Mutations in an antibody Fv directed at an Actinomycetota decarboxylase

The Fv covered a surface of helices and adjoining loops on 2-oxo-4-hydroxy-4-carboxy-5-ureidoimidazoline decarboxylase from Actinomycetota. Arginines and acidic residues lined one part of the site, and a patch rich in alanine and phenylalanine formed another. All structures and binding effects described here were computed, and none was measured in an experiment.

Target sequence: MRELPRELSADELAPLFSGRTRLVDELAARDNPLVIAEEVALALPEEDRFAALAAHPRIGERSPEQHGGDTDVLAELARLNEEYERRFGFAFVVFVDGRPREKLLPVLRERLGRTRDQELETGLRELCRIARSRWTRTT

Starting Fv: VH: DVHLQESGPGLVKPSQSLSLTCYVTGYKISYRFISTWIRQFPGNKLEWMGYIIGVDLINYNPSLKNRISITRDTSKNQFFLKLNSVTAEDTASYYCAASFVKNGYPKQYWGQGTTLTVSS VL: QIVLTQSPAIMSASPGEKVTLTCSASSTVRSSYLYWYQQKPGSSPKLWIYSSSYLASGVPARFSGSGSGTSYSLTISSLEAEDGASYFCHQNTYNSKTFGGGTKLEIK

Predicted complex (target, then binder):
Amino acid sequence: MRELPRELSADELAPLFSGRTRLVDELAARDNPLVIAEEVALALPEEDRFAALAAHPRIGERSPEQHGGDTDVLAELARLNEEYERRFGFAFVVFVDGRPREKLLPVLRERLGRTRDQELETGLRELCRIARSRWTRTT
Amino acid sequence: DVHLQESGPGLVKPSQSLSLTCYVTGYKISYRFISTWIRQFPGNKLEWMGYIIGVDLINYNPSLKNRISITRDTSKNQFFLKLNSVTAEDTASYYCAASFVKNGYPKQYWGQGTTLTVSS
Amino acid sequence: QIVLTQSPAIMSASPGEKVTLTCSASSTVRSSYLYWYQQKPGSSPKLWIYSSSYLASGVPARFSGSGSGTSYSLTISSLEAEDGASYFCHQNTYNSKTFGGGTKLEIK
Repeated sequence: MRELPRELSADELAPLFSGRTRLVDELAARDNPLVIAEEVALALPEEDRFAALAAHPRIGERSPEQHGGDTDVLAELARLNEEYERRFGFAFVVFVDGRPREKLLPVLRERLGRTRDQELETGLRELCRIARSRWTRTT
Repeated sequence: DVHLQESGPGLVKPSQSLSLTCYVTGYKISYRFISTWIRQFPGNKLEWMGYIIGVDLINYNPSLKNRISITRDTSKNQFFLKLNSVTAEDTASYYCAASFVKNGYPKQYWGQGTTLTVSS
Repeated sequence: QIVLTQSPAIMSASPGEKVTLTCSASSTVRSSYLYWYQQKPGSSPKLWIYSSSYLASGVPARFSGSGSGTSYSLTISSLEAEDGASYFCHQNTYNSKTFGGGTKLEIK
């Protein structure tokens, strides 16, 4: 696993954060961007915090795999993701950390019960954890 | 291709309200879509008026507070501007614009603009 | 409210010349919040440079942006006839979103 770098360009940061957003441009101007990512993200204006989450792809894409459990889990994740986005106006962002999809269902249900401000913060923290993981696992 | 087109009355009397519609084609309005109104006065000065993003995150130019309303109807793929208590100083070309990240890069689209005259 | 000043209002230059347009802010603007727009007569503005130095999609490489703090510029390294337009700087901070008055670049 790679160590966190002292410097990253905007072009190097963009794939870690799923697109070229204000967060990425702000981080490119800083030393140790992946270490301080949450601090920078949470200090952004609200519109830029929304945009950072809006760039992130949905979790739990439908798969042509097994009948039954996997199909039921994917369908429920898709339904809950749609409800999450309708309620909060940004994507559900979670650092999966190797967990199987069925373990994400209770996480998504619990987070649906939170306030928009809570989820904006949680989502940004998760986005930054994902970015660090993407970096450390790149070969 | 994403296309935006403004539509409105062209002429409004002082003290009345103006209402404009932005018709969007080639892309479905979603929470990722920043829906913005800008106007350009005679003499070419540009003024940002406000936007709507997400479900209900709205930000207005403070100089227009208490007079402006921006709304959106995703089922019609449209967004709207209402400006109350207009005066001759509101005479301008009005643009709708949209912003979002596409293929990892920021994209911004503008309508062609519609001229609105406030005159008695 | 942050005031952006662009002077002169009208500038003339010939094809092949290097042209620099300036934008001065009344207070510090973070470079990631500074934008440039190009507008041709009869058309709407187009995003040209975002975050002070990054070219929008389709913008020719002869354009560049630079600056920080209160002083920003747009440079055209070798002017082409198609570059005649009005250019506006814009700052897009949460509590203040303003445009400069523009510079009209005329081709001799």

Numbering runs sequentially along each chain, without an antibody numbering scheme. Binder residues carry the prefix VH or VL, and unprefixed residues belong to the target. Each mutant was compared with the parent, the best design at that point.

Predicted affinity for VL Tyr33Asp was severely compromised. In the parent, this CDR-L1 tyrosine lay against Arg22 and Pro45, whereas the mutant could not be placed reliably on the target. A short carboxylate probably could not replace the ring's broad packing surface.

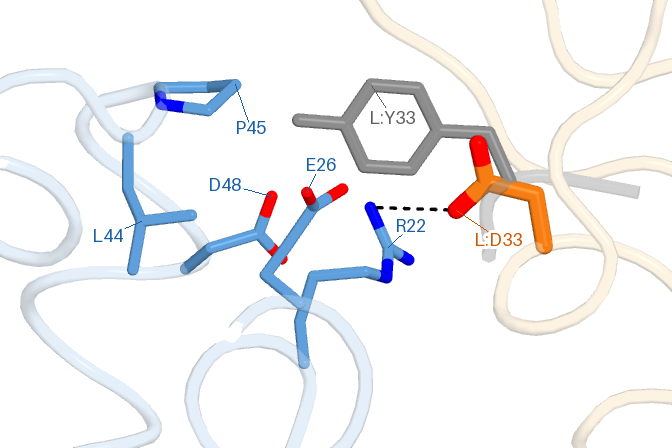
VL Tyr33Asp, with the old side chain in gray, the new one in orange, and target Arg22, Glu26, Pro45 and Asp48 in blue. Each close-up shows one of several predicted models, with close polar atoms joined by dashes; some don't hold up in repeat predictions, and the text doesn't count them.

Modelled engagement of the target by the VH Tyr31His mutant waned sharply. The CDR-H1 tyrosine had contacted Ala54, Glu85, Gly89 and Phe90 and hydrogen-bonded to Glu85. Histidine gave no dependable binding mode, suggesting that a smaller, more polar ring suited this largely nonpolar patch poorly.

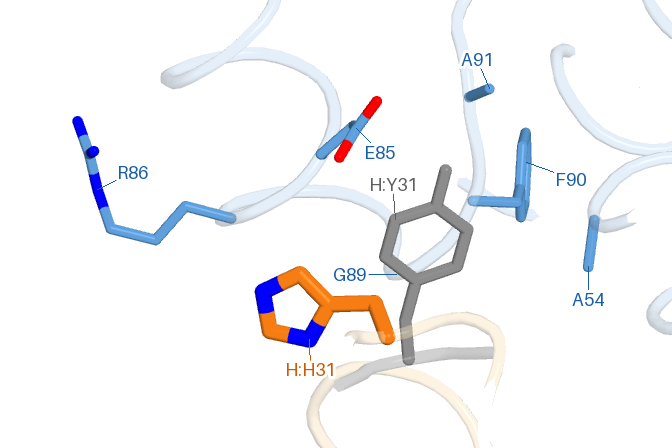
VH Tyr31His with target Ala54, Glu85, Gly89 and Phe90.

Introduced into CDR-L1, VL Ser32Asp was a major setback for predicted binding. The serine had made a backbone hydrogen bond with Arg22 and another hydrogen bond to Glu26, and the mutant's position on the target was uncertain. Aspartate may have been too large here, with repulsion from Asp25 and Glu26 adding to the cost.

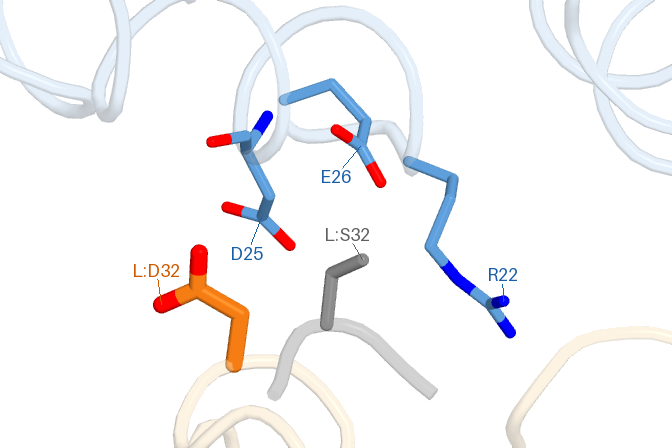
VL Ser32Asp beside target Arg22, Asp25 and Glu26.

Computed affinity for VH Gly104Val fell steeply. The CDR-H3 glycine had formed a backbone-to-backbone hydrogen bond with Arg20, which valine only grazed. VH Pro106 also lost Arg20, and hydrogen bonds from VL Ser51 to Asp25 and VH Tyr31 to Glu85 disappeared. New contacts from VH Ile53 and VH Val101 did not compensate. The branched side chain plausibly disturbed a loop conformation that glycine allowed.

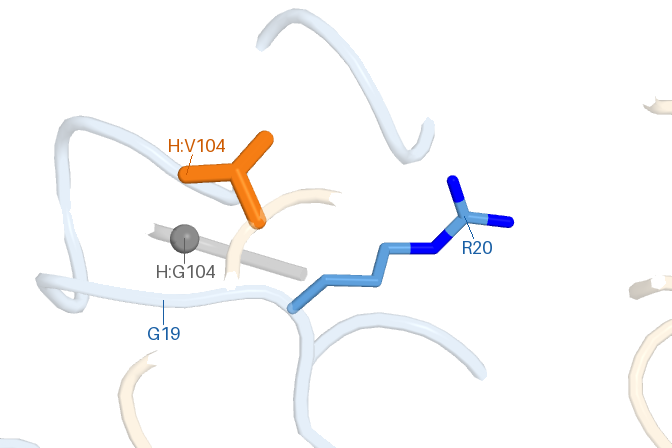
VH Gly104Val beside target Gly19 and Arg20.

Engagement by the VH Arg32Trp mutant was predicted to weaken. The CDR-H1 arginine had rested on Ala54 and hydrogen-bonded to the backbone of Ala54 and His56. Tryptophan contacted Ala54, Glu85, Phe90 and Ala91 but made neither bond, while neighbouring VH Tyr31 lost Ala54, Phe90 and its bond to Glu85. Despite some added packing elsewhere, the indole appeared to sacrifice polar anchoring and compete with its neighbour for space.

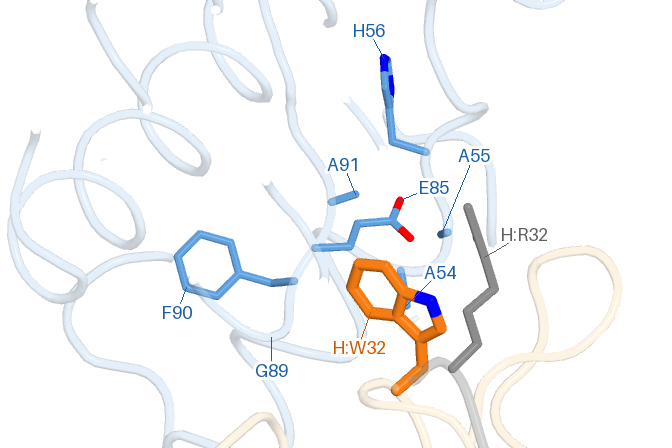
VH Arg32Trp with target Ala54, His56, Glu85, Phe90 and Ala91.

In this Fv, VH Tyr31Leu was a large setback for modelled binding. The tyrosine's contacts with Ala54, Glu85, Gly89 and Phe90 gave way to a poorly defined complex. Hydrophobic character alone seemed insufficient, perhaps because leucine lacks a flat aromatic face.

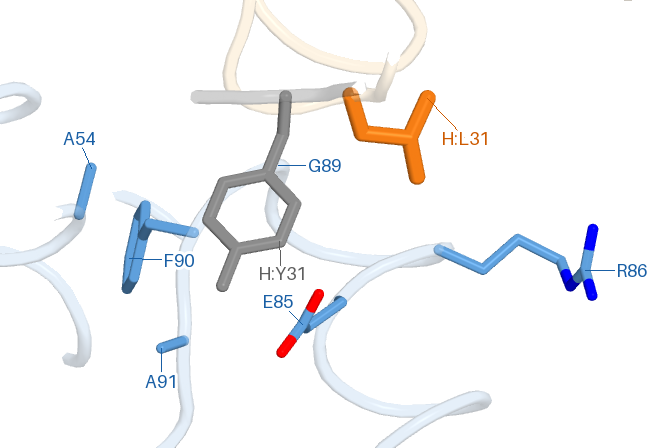
VH Tyr31Leu with target Ala54, Glu85, Gly89 and Phe90.

Predicted affinity for VL Tyr94Ser improved, and this mutant became the parent. Both tyrosine and serine at this CDR-L3 position lay against Pro45, so the contacts did not explain the gain, although the large ring was apparently unnecessary.

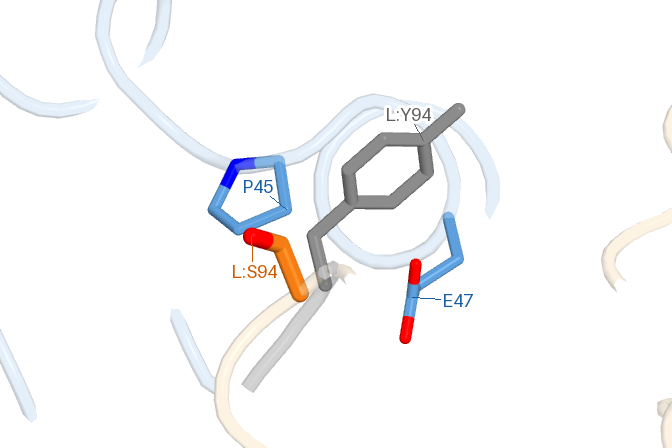
VL Tyr94Ser beside target Pro45 and Glu47.

Computed engagement by the VH Ile53Phe mutant intensified. The CDR-H2 isoleucine had touched Phe50, and phenylalanine reached both Phe50 and Ala51. Broader coverage of this nonpolar helix face probably outweighed the packing lost between VL Ser32 and Glu26 and between VL Tyr33 and Pro45. The mutation was carried forward with VL Tyr94Ser.

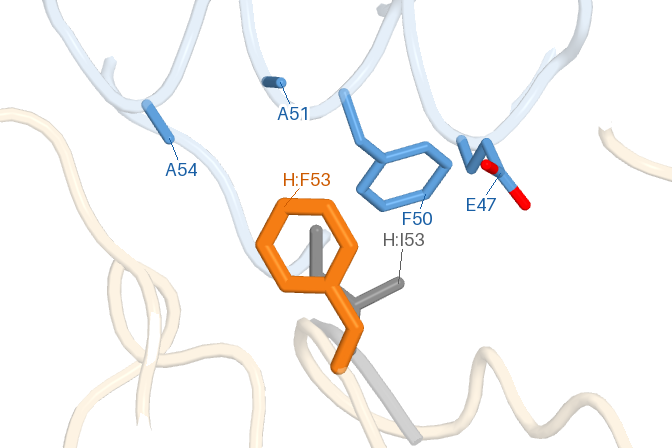
VH Ile53Phe with target Glu47, Phe50, Ala51 and Ala54.

Introduced into the new parent, VL Ser32Arg was a severe setback for predicted binding. Serine had hydrogen-bonded to Arg22 and Glu26, but arginine yielded no credible complex, even with acidic residues nearby. Because both charges had fared badly here, small size and hydrogen-bond geometry probably mattered more than charge.

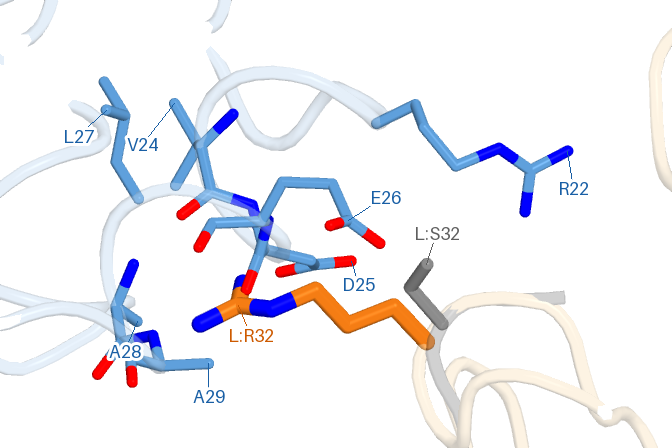
VL Ser32Arg laid onto the parent's pose, with target Arg22, Asp25, Glu26 and Ala29.

Modelled affinity for VH Tyr51Trp was heavily compromised. The CDR-H2 tyrosine had both packed against Glu47 and hydrogen-bonded to it, and tryptophan kept only the packing. Surrounding contacts shifted: VH Phe53 exchanged Ala51 for Glu47, VH Leu57 exchanged Glu47 for Arg116, and VH Tyr31 lost its bond to Glu85. The missing hydroxyl and the extra bulk may both have contributed.

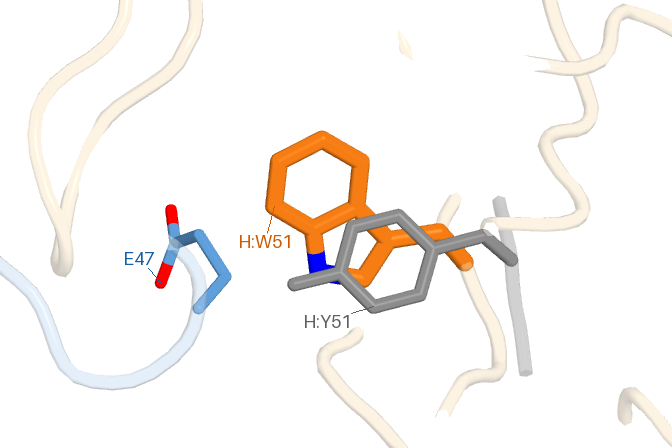
VH Tyr51Trp beside target Glu47.

Engagement by the VH Tyr31Phe mutant was predicted to strengthen, and the mutation joined those already in the parent. Phenylalanine gave up the Ala54 contact and the hydrogen bond to Glu85, but still lay against Glu85, Gly89 and Phe90 and added Ala91. VH Val55 also gained Arg86. Together with the histidine and leucine results, this suggested that the six-membered aromatic ring was the important feature and the hydroxyl was dispensable.

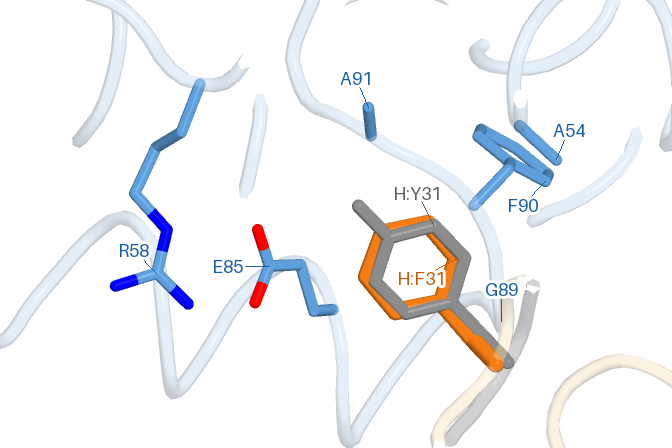
VH Tyr31Phe with target Ala54, Glu85, Gly89, Phe90 and Ala91.

Placed in CDR-H2, VH Gly54Ala was roughly neutral for computed binding and was not retained. Glycine had scarcely reached Gly89, whereas alanine contacted both Phe50 and Gly89. There seemed to be room for a methyl group but little benefit in adding one.

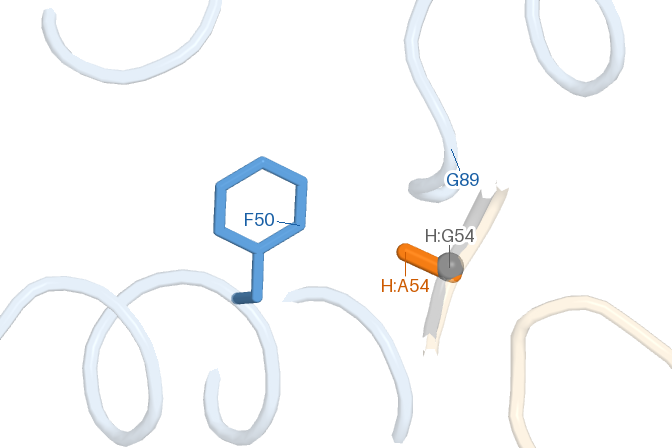
VH Gly54Ala with target Phe50 and Gly89.

Predicted affinity for VH Ile34Lys was essentially unaltered, so the parent stood. The CDR-H1 isoleucine had made no persistent target contact, while lysine formed a salt bridge with Glu47. However, VH Phe53 lost Ala54 and VH Leu57 lost Glu47. These losses, or the cost of desolvating lysine beside a glutamate already paired with VL Lys97, may have cancelled the benefit.

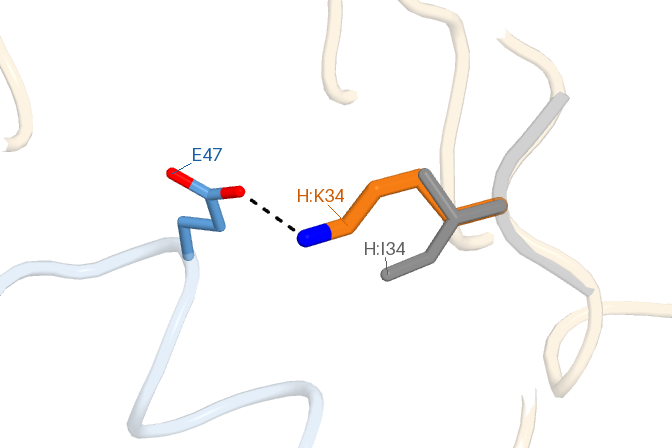
VH Ile34Lys beside target Glu47.

Modelled engagement by the VH Phe31Lys mutant dropped greatly. Phenylalanine had covered Glu85, Gly89, Phe90 and Ala91, and with lysine no reliable arrangement emerged. Possible charge pairing with Glu85 apparently could not substitute for the ring, consistent with the other mutations at this position.

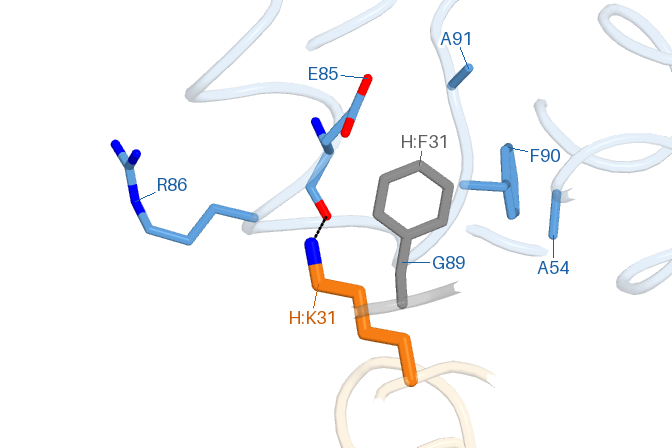
VH Phe31Lys with target Glu85, Gly89, Phe90 and Ala91.

Introduced into CDR-L1, VL Tyr35Gln was a near-neutral change for predicted binding and was not adopted. Tyrosine had hydrogen-bonded to Arg22, with which glutamine made only marginal contact. VL Asn92 gained a hydrogen bond to the same arginine, which may have offset the loss.

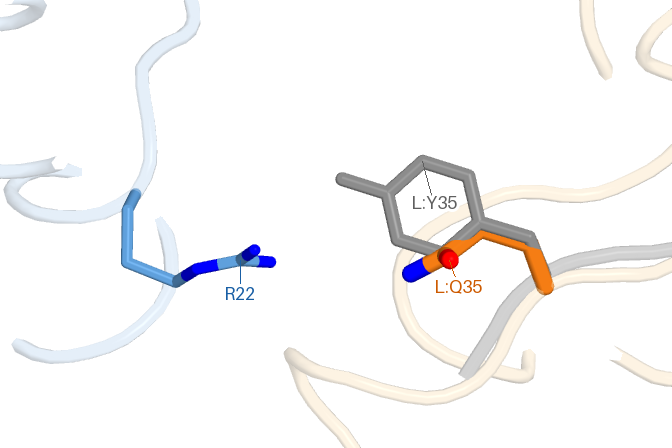
VL Tyr35Gln beside target Arg22.

The best design overall combined VL Tyr94Ser, VH Ile53Phe and VH Tyr31Phe. Its predicted binding was far better than that of the starting Fv, and its interface was modelled with confidence.

Final Fv: VH: DVHLQESGPGLVKPSQSLSLTCYVTGYKISFRFISTWIRQFPGNKLEWMGYIFGVDLINYNPSLKNRISITRDTSKNQFFLKLNSVTAEDTASYYCAASFVKNGYPKQYWGQGTTLTVSS VL: QIVLTQSPAIMSASPGEKVTLTCSASSTVRSSYLYWYQQKPGSSPKLWIYSSSYLASGVPARFSGSGSGTSYSLTISSLEAEDGASYFCHQNTSNSKTFGGGTKLEIK

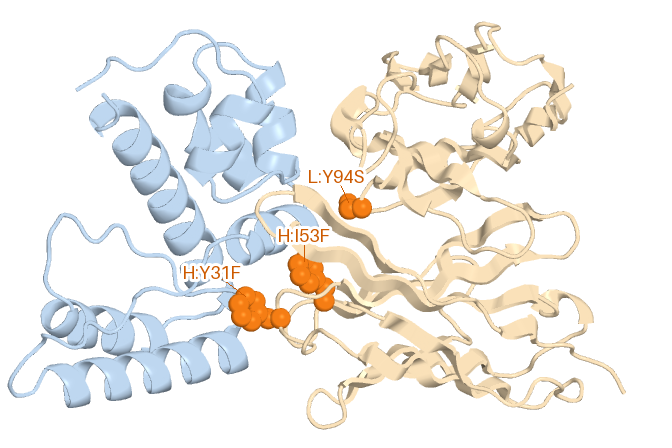
The whole final complex, with the target in pale blue, the Fv in pale orange, and VH Phe31, VH Phe53 and VL Ser94 as orange spheres.

Taken together, the predictions favored phenyl rings on the target's nonpolar patch: VH Phe31 against Glu85 and the Gly89 to Ala91 loop, and VH Phe53 against Phe50, Ala51 and Ala54. Around them, they favored keeping hydrogen-bond donors, with VH Arg32 reaching the backbone of Ala54 and His56, and VH Tyr51 reaching Glu47. On the charged side, the preferred residues were glycine at VH 104 for the backbone bond to Arg20, a small neutral serine at VL 32 for Arg22 and Glu26, and tyrosine at VL 33, which in the final design lay on Arg22 and hydrogen-bonded to Asp48. Serine was preferred to tyrosine at VL 94, beside Pro45. Salt bridges from VL Arg30 to Glu26 and VL Lys97 to Glu47 were present in the starting and final designs but were not tested.

The predictions argued against histidine, leucine or lysine at VH 31, tryptophan at VH 32 or VH 51, valine at VH 104, either charge at VL 32, and aspartate at VL 33. VH 34, VH 54 and VL 35 tolerated the mutations tried without benefit, so an added contact, even a salt bridge, was not in itself enough to improve predicted binding.